# Shaping a nanobody against TnpV

The target is the TnpV protein from Actinomycetes.

Target sequence, possibly a single domain: MEGMTMNQFGADAEKHWKGIRAEEYALIEDPTRYFTELGERIAAEIERRTNEQERQQKAGQSEDFMANLAGLNNVAMTVRDDVMREMAFTEPGTTM

Starting nanobody, numbered sequentially like the target: QVQLVETGGGLVQPGGSLRLSCTASGFNFVVLSEHWVRQAPGKGLEWLSSIIWYGGDTSYADSVKGRFTISRDNAKNTLYLQMNSLQPDDTAVYFCARRAFSSSGGIKIYWGQGTQVTVSS

Structure prediction before any mutation:
């Protein structure tokens, strides 16, 4: 084990390519390594963007932080969806 | 498997200090934030403090501001709560919580089992 297993983002990307972009998938020499590494890059970008957005929202939060979580969670899921679209479907410079 | 384990609770005299620890294991997803929450006997959950995963922006409930400090050691995957100037009404079970993406793709709050803090003479 290289110390890394494929995360959910890499797995979702691989499932999409294998099922819907089969010709592009077939050009990948080592799909497991490719999508494991892609999944880690996706996770890092989701982390970066959500941390930035949650810092920006801190001043507008109510006195009960737990009450704000639904709104924060919606933003985080939007970031995840945006990053998946951008990096799982528009990665022509990272295909190997 | 995700797990959060709190330690460091105990009996302390009024005016004393305790440092709680929360060690996480089994997470392989994006973590968004971490929190300390307490439940006094016969009462509901009271949010105390939060920290955004990276960068360390923190927030505190008014009831603990200036007395409690949240911090994180990423190398040890451990969240801390330093509690100073403890008073009897700080007696509670203290929980750590982690907000993170789950394996199913949604966002979930994971809870530890809690650690008892008792402040009495």
């Amino acid at each position: 084990m290289e110390g890394m297993t494929m995360n959910q983002f890499g797995a979702d990307a691989e499932k999409h390519w294998k099922g819907i972009r089969a010709e592009e998938y077939a050009l990948i020499e080592d799909p497991t390594r490719y999508f494991t590494e892609l999944g880690e890059r996706i996770a890092a970008e989701i982390e970066r963007r959500t941390n930035e957005q949650e810092r920006q929202q801190k001043a507008g939060q109510s006195e009960d932080f737990m009450a704000n979580l639904a709104g924060l969670n919606n933003v985080a899921m939007t970031v995840r969806d945006d990053v998946m679209r951008e990096m799982a479907f528009t990665e022509p410079g990272t295909t190997m | 498997q995700v797990q959060l384990v709190e330690t460091g609770g105990g009996l302390v005299q009024p005016g004393g200090s305790l440092r709680l620890s929360c060690t996480a294991s089994g997470f392989n997803f994006v973590v968004l934030s971490e929190h300390w929450v307490r439940q006094a006997p016969g009462k509901g959950l009271e949010w105390l403090s939060s920290i955004i995963w990276y960068g360390g922006d923190t927030s505190y409930a008014d009831s603990v501001k200036g007395r409690f400090t949240i911090s994180r050691d990423n190398a040890k995957n451990t969240l801390y709560l330093q509690m100073n100037s403890l008073q009897p009404d700080d007696t509670a079970v203290y929980f750590c919580a982690r907000r993170a993406f789950s394996s199913s793709g949604g966002i979930k709050i994971y809870w530890g089992q809690g650690t008892q803090v008792t402040v009495s003479s």

All structures here are computer models, and every effect on binding is predicted from them rather than measured.

## CDR3 and CDR2 around target Glu54

Problem: What does Arg99Gln+Gly106Leu do to the starting nanobody?

Solution: Predicted binding is reduced. Arg99 forms a salt bridge with target Glu54 and a hydrogen bond with target Asn73. The shorter, neutral glutamine reaches target Leu69 instead, while Leu106 finds no steady partner. The charge pair may matter in this pose. The starting design remains the incumbent, the best so far.

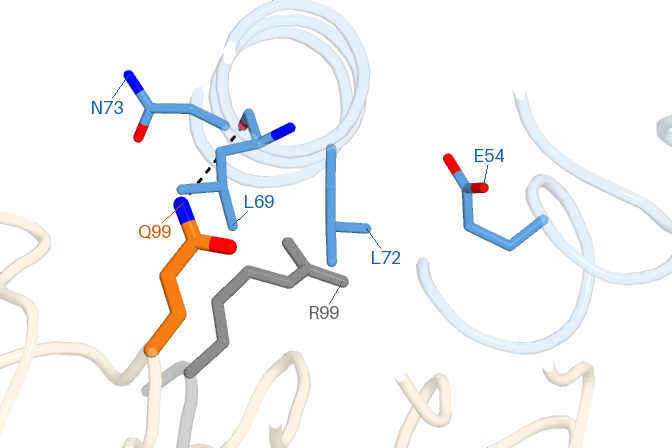
Arg99Gln near target Glu54, Leu69 and Asn73, with the old side chain gray, the new one orange and target residues blue. These views use one predicted model apiece and draw its polar contacts as dashes; the text goes by what most predictions agree on, which may be fewer bonds.

Problem: How does Arg99Gln+Ile107Met fare?

Solution: The modelled interaction gets much weaker. The pair replaces both the charged arginine and an isoleucine resting against target Asn73 and Met77. The variant cannot be placed reliably, so its contacts are unknown.

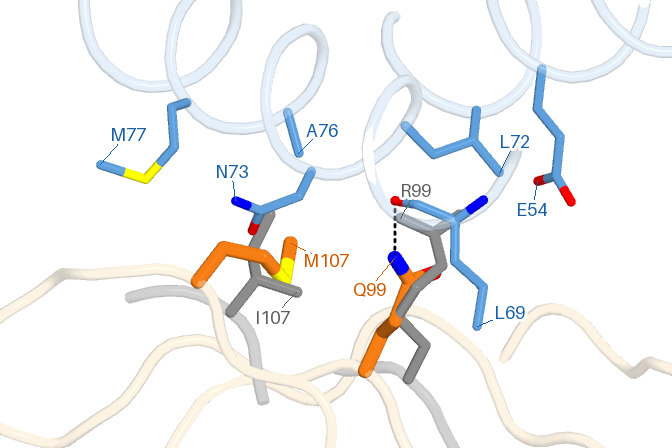
Arg99Gln+Ile107Met with target Glu54, Asn73 and Met77.

Problem: What happens with Ile52Lys+Gly55Ser in CDR2?

Solution: Predicted binding is improved, and this becomes the incumbent. Ile52 only leans against target Asn51 and Glu54, whereas lysine hydrogen-bonds to the former and makes a salt bridge with the latter. Ser55 adds hydrogen bonding to target Glu47, and the pose shifts, bringing binder Tyr54 to target Glu40. A positive charge and a hydroxyl plausibly suit this acidic helix, though their contributions cannot be separated here.

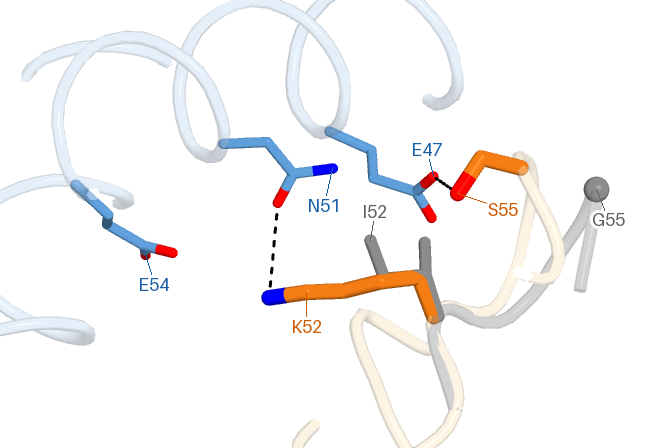
Ile52Lys+Gly55Ser with target Glu47, Asn51 and Glu54, the old binder laid onto the new pose.

## The loops along the target helices

Problem: What is the effect of Leu32Trp+His35Asn in CDR1?

Solution: This step is predicted to destabilize the complex. Tryptophan covers target Ile46, Glu47, Thr50 and Ala76, a surface that leucine at most grazes, but Asn35 gives up histidine's contact with target Phe65. That loss, or the cost of fitting a bulky ring, may outweigh the added packing.

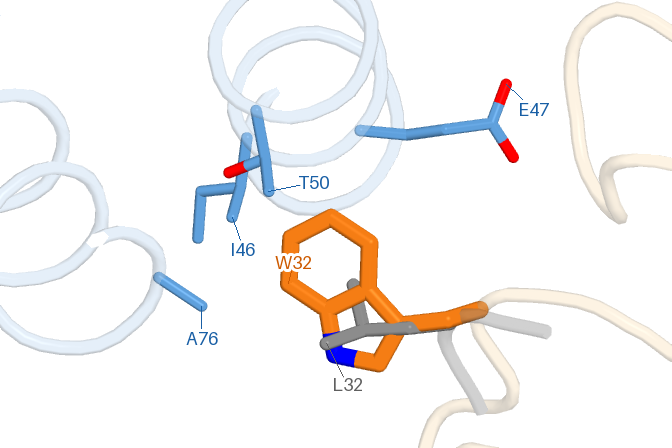
Leu32Trp among target Ile46, Glu47, Thr50 and Ala76.

Problem: How does Tyr54Asn+Ile107Leu compare with the incumbent?

Solution: The modelled interaction gets weaker. Asn54 still engages target Glu47 but lacks tyrosine's hydrogen bond to target Glu40 and its cover of target Ala43 and Ala44. Leu107 keeps target Asn73 while losing target Ala76 and Met77. Both replacements seem to fill less of the surface.

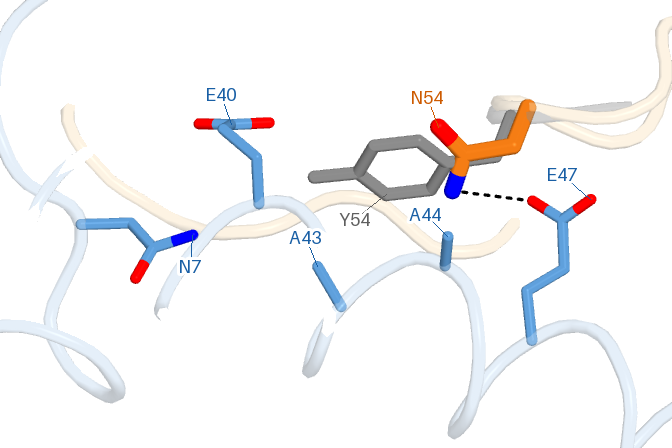
Tyr54Asn beside target Glu40, Ala43, Ala44 and Glu47.

Problem: What follows from Arg99Ile+Ile107Ser?

Solution: Predicted binding is essentially unchanged, and the incumbent stays. Ile99 still touches target Leu72 but cannot make arginine's polar bonds, including those to target Glu54 and Asn73. Ser107 exchanges nonpolar packing for hydrogen bonds to that same asparagine, which may compensate.

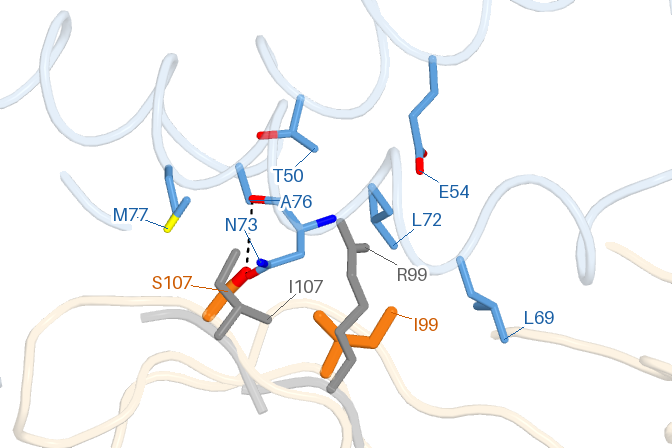
Arg99Ile+Ile107Ser near target Glu54, Leu72, Asn73 and Met77.

Problem: And Ile107Leu+Lys108His?

Solution: The modelled interaction holds about level, so neither substitution is kept. Leu107 loses target Ala76 and Met77 but gains a backbone hydrogen bond to target Asn73. Neither residue at binder position 108 has a steady partner. This tolerance of leucine suggests that Tyr54Asn is the costlier half of the earlier pair.

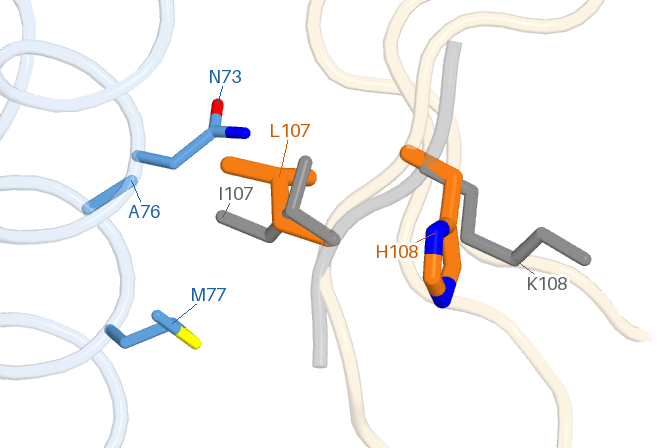
Ile107Leu+Lys108His with target Asn73, Ala76 and Met77.

## CDR2 and target Glu47

Problem: What does Ser55Gly+Ile109Thr do?

Solution: Predicted binding is sharply reduced. Glycine removes the hydroxyl that bonds to target Glu47, and threonine puts a polar group where Ile109 meets target Leu69. Either could hurt, but no dependable pose emerges to show how.

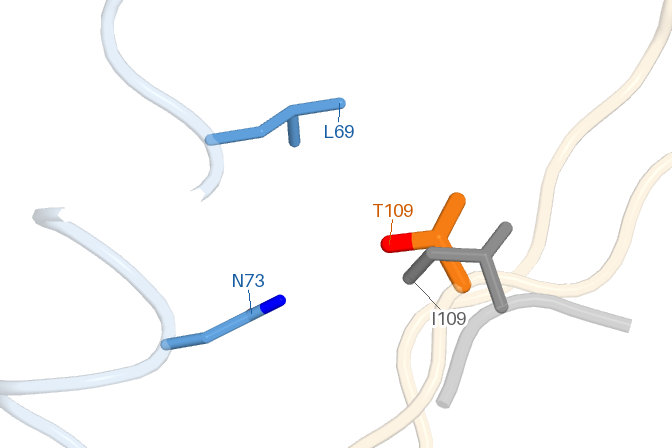
Ile109Thr beside target Leu69 and Asn73.

Problem: How does the complex respond to Tyr54Asn+Ser55Gly?

Solution: The pair is predicted to destabilize it. Asn54 bonds to target Glu47, but tyrosine's broader contacts and serine's bonds disappear. The pose shifts and binder Lys52 leaves target Asn51. A new salt bridge from binder Asp57 to target Arg55 apparently falls short of covering the loss.

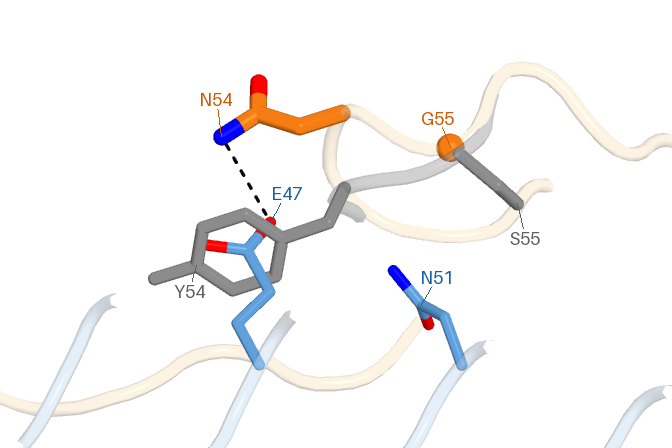
Tyr54Asn+Ser55Gly with target Glu47 and Asn51, the old binder laid onto the new pose.

Problem: What comes of Lys52Ile+Ser55Thr?

Solution: The modelled interaction gets far weaker. Isoleucine cannot reproduce lysine's polar bonds to target Asn51 and Glu54, while threonine keeps a hydroxyl but adds a methyl group where serine meets target Glu47. The variant's placement is uncertain, so either explanation is tentative.

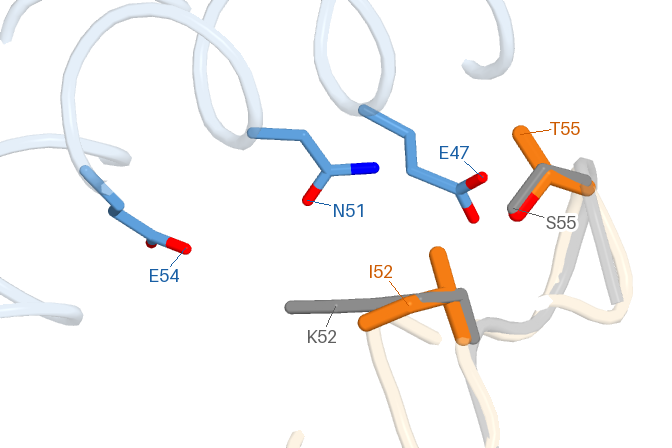
Lys52Ile+Ser55Thr with target Glu47, Asn51 and Glu54, the variant laid onto the earlier design's pose.

Problem: Where does Asn28Asp+Ser55Gly lead?

Solution: Predicted binding is greatly reduced. Asp28 loses a glancing contact with target Gln8, and Gly55 lets go of target Glu47. Binder Lys52 again parts from target Asn51, suggesting that Ser55 helps hold the surrounding loop in place.

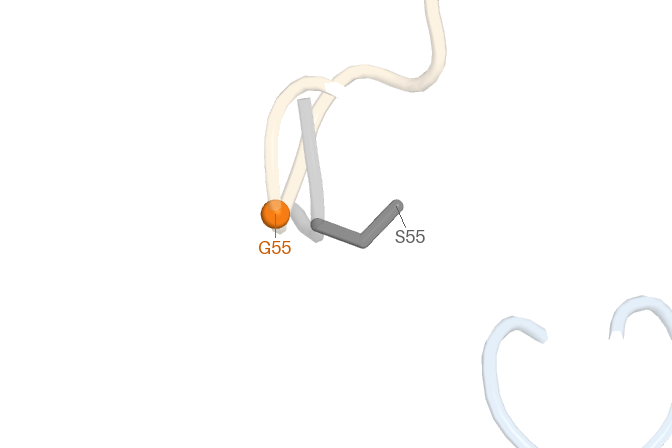
Ser55Gly, the old binder laid onto the new pose, with no target residue close enough to draw.

## The target's N-terminal segment and its neighbors

Problem: What happens with Val30Tyr+Ile107Ser?

Solution: This step is predicted to destabilize the complex severely. Tyr30 keeps valine's contacts with target Phe9 and Ala43 but loses target Asn7, while Ser107 trades its packing for hydrogen bonding to target Asn73. Binder Trp53 and Tyr54 lose bonds to target Glu47 and Glu40, respectively, so the larger ring may disturb CDR2.

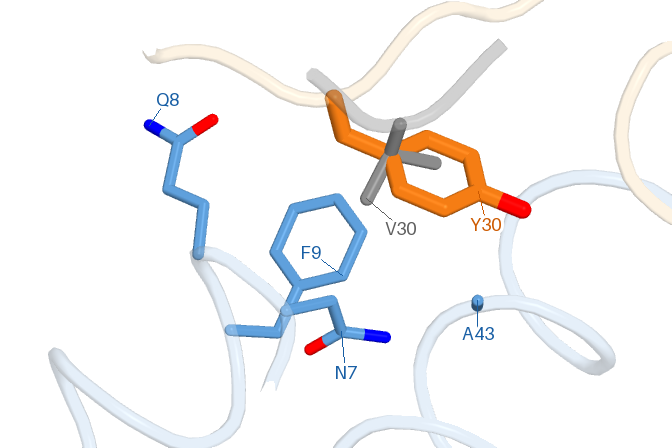
Val30Tyr among target Asn7, Gln8, Phe9 and Ala43.

Problem: How does Val30Gln+Lys52Arg fare?

Solution: The modelled interaction gets weaker. Gln30 lacks valine's contacts with target Asn7 and Gln8. Arg52 still bonds to target Asn51 but misses the salt bridge to target Glu54, hinting that the placement of the positive charge matters.

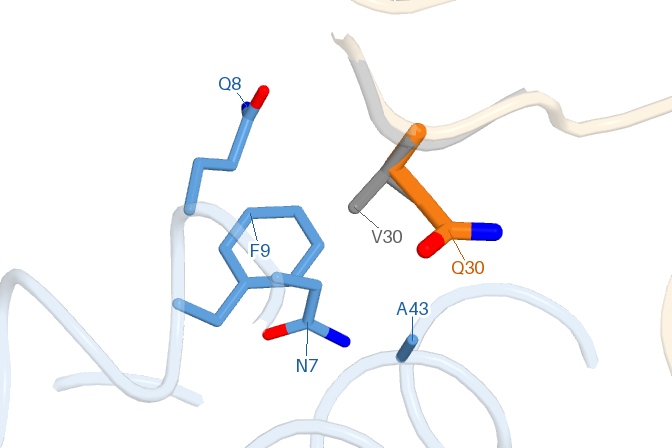
Val30Gln beside target Asn7, Gln8, Phe9 and Ala43.

Problem: What is the effect of Arg99Gln+Phe101Leu?

Solution: Predicted binding is about the same, and the incumbent stays. Gln99 makes none of arginine's steady contacts, while Leu101 keeps target Phe9 and Ile46 but loses target Arg80. Arginine appears dispensable in this pose, and a smaller hydrophobic residue may suffice at binder position 101.

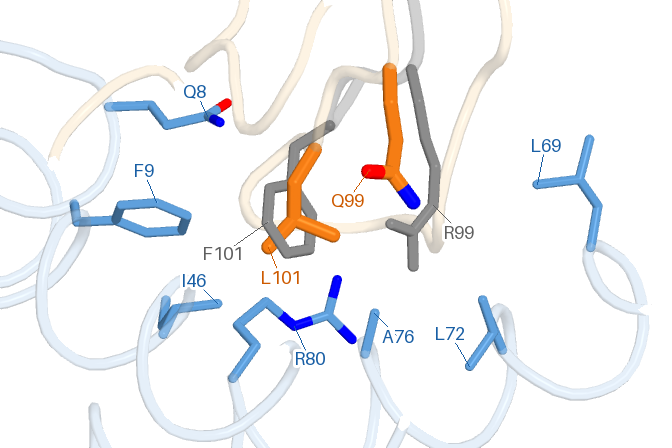
Arg99Gln+Phe101Leu with target Phe9, Ile46, Leu72 and Arg80.

Problem: What about Tyr54Asn+Ser102Lys?

Solution: Predicted binding is reduced. Lys102, like serine, only brushes target Gln8. Asn54 again loses target Glu40, Ala43 and Ala44, making the missing tyrosine ring and hydroxyl the likelier cause.

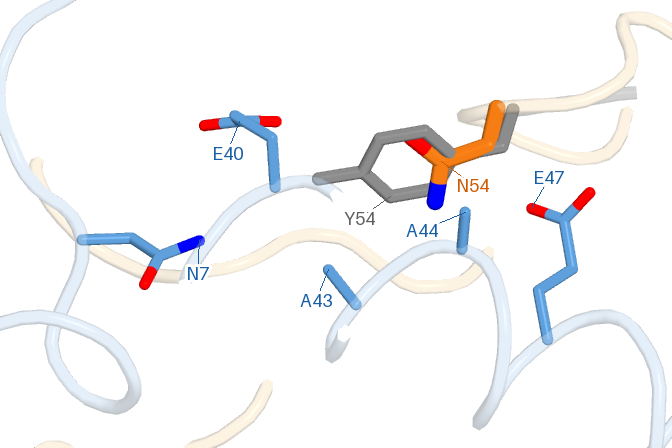
Tyr54Asn near target Glu40, Ala43, Ala44 and Glu47.

## CDR1, CDR3 and the helix bearing target Arg80

Problem: What does Phe29Gly+Gly105Asn do?

Solution: The pair is predicted to stabilize the complex and is carried forward. Gly29 loses a faint contact with target Gln8, and Asn105 lacks glycine's backbone hydrogen bond to target Arg80. Although binder Phe101 gains target Ala76, the contacts do not readily explain the improvement.

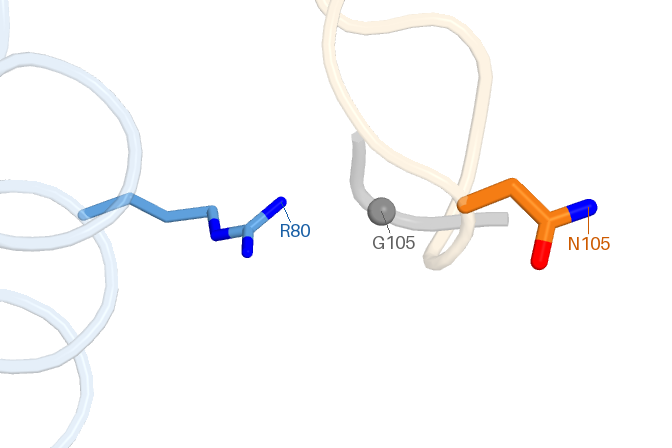
Gly105Asn beside target Arg80.

Problem: How does Val30Asn+Ile109Tyr compare with this incumbent?

Solution: The modelled interaction gets much weaker. Polar Asn30 only skims target Asn7 and Phe9, where valine sits snugly. Tyr109 keeps target Leu69 and adds target Phe65, but binder Lys52 loses its salt bridge to target Glu54. These losses probably outweigh the extra aromatic contact.

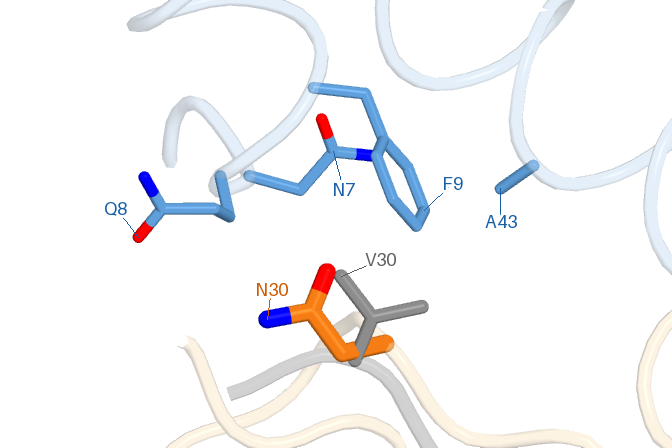
Val30Asn with target Asn7, Gln8, Phe9 and Ala43.

Problem: What does Arg99Gln+Gly106Leu do in the current background?

Solution: Predicted binding is improved, giving a new incumbent. Gln99 keeps the hydrogen bond to target Asn73 while leaving target Phe65 and Leu72, and Leu106 has no steady partner. Elsewhere, binder Leu32, Val37 and Asn105 gain contacts with target Glu47, Phe65 and Arg80, respectively. Unlike in the first step, Arg99 has no salt bridge to give up, which may help explain the opposite outcome.

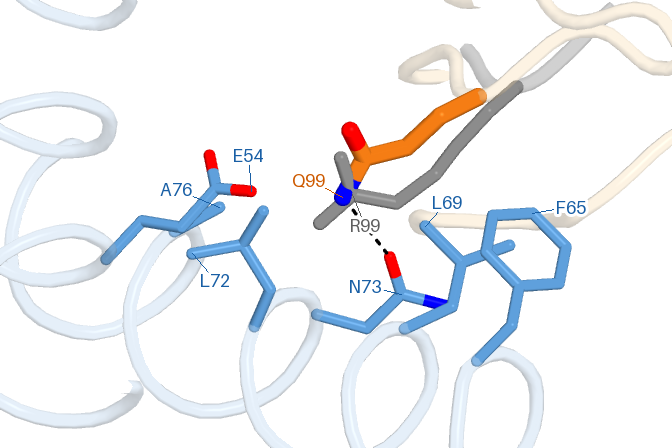
Arg99Gln near target Glu54, Phe65, Leu72 and Asn73.

Problem: What follows from Lys52Ile+Asn105Gly?

Solution: Predicted binding is greatly reduced. Ile52 touches target Glu54 without pairing with its charge and loses target Glu47 and Asn51. Gly105 hardly reaches target Arg80, to which asparagine now hydrogen-bonds, and the pose shifts. Either polar loss could contribute.

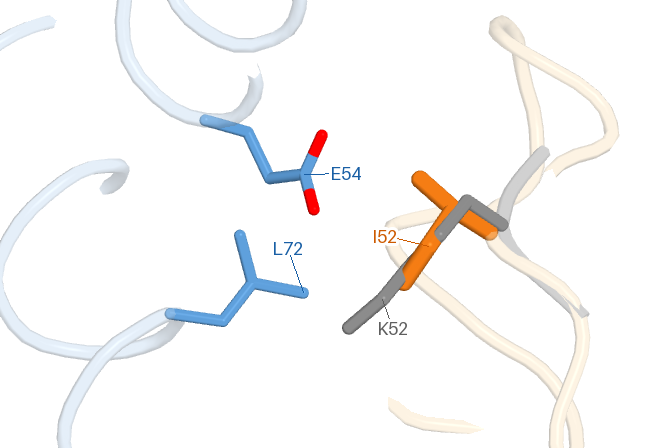
Lys52Ile with target Glu54 and Leu72, the old binder laid onto the new pose.

## The whole interface

The best design carries Phe29Gly+Ile52Lys+Gly55Ser+Arg99Gln+Gly105Asn+Gly106Leu. Its predicted binding is greatly improved over the start, and its interface is modelled with confidence.

Final nanobody: QVQLVETGGGLVQPGGSLRLSCTASGFNGVVLSEHWVRQAPGKGLEWLSSIKWYSGDTSYADSVKGRFTISRDNAKNTLYLQMNSLQPDDTAVYFCARQAFSSSNLIKIYWGQGTQVTVSS

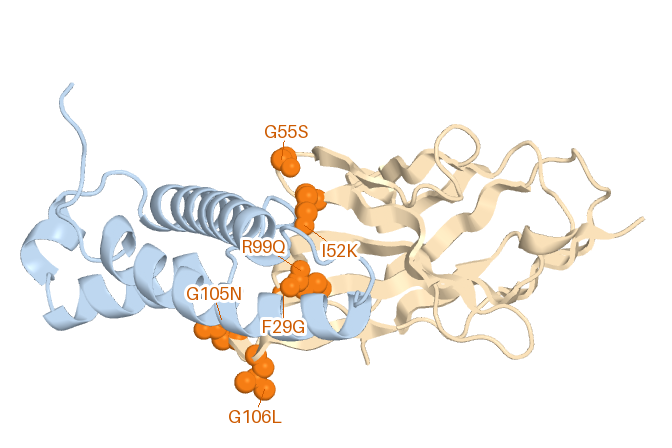
The final complex, with the target pale blue, the binder pale orange and side chains that differ from the start as orange spheres.

The predictions favor a CDR2 that complements the target's acidic helix: Lys52 for target Asn51 and Glu54, the small hydroxyl of Ser55 for target Glu47, and Tyr54 lying across target Ala43 and Ala44 to reach target Glu40. Once this arrangement is in place, every step replacing one of its residues reduces predicted binding, although substitutions always come in pairs.

Around it, the models favor compact, nonpolar Val30 against target Phe9, a hydrophobic residue at binder position 101 against target Phe9 and Ile46, and Asn105 bonding to target Arg80. Binder Ile109 covers target Leu69, and hydrophobic framework residues meet target Phe65 and Met66. Binder positions 99 and 107, near target Asn73, accept polar or nonpolar side chains depending on their companions.

The predictions argue against bulky or polar residues at binder position 30, isoleucine at 52, asparagine at 54 and glycine at 55. Extra packing elsewhere is unlikely to pay if it costs CDR2 its hold on the target's glutamates.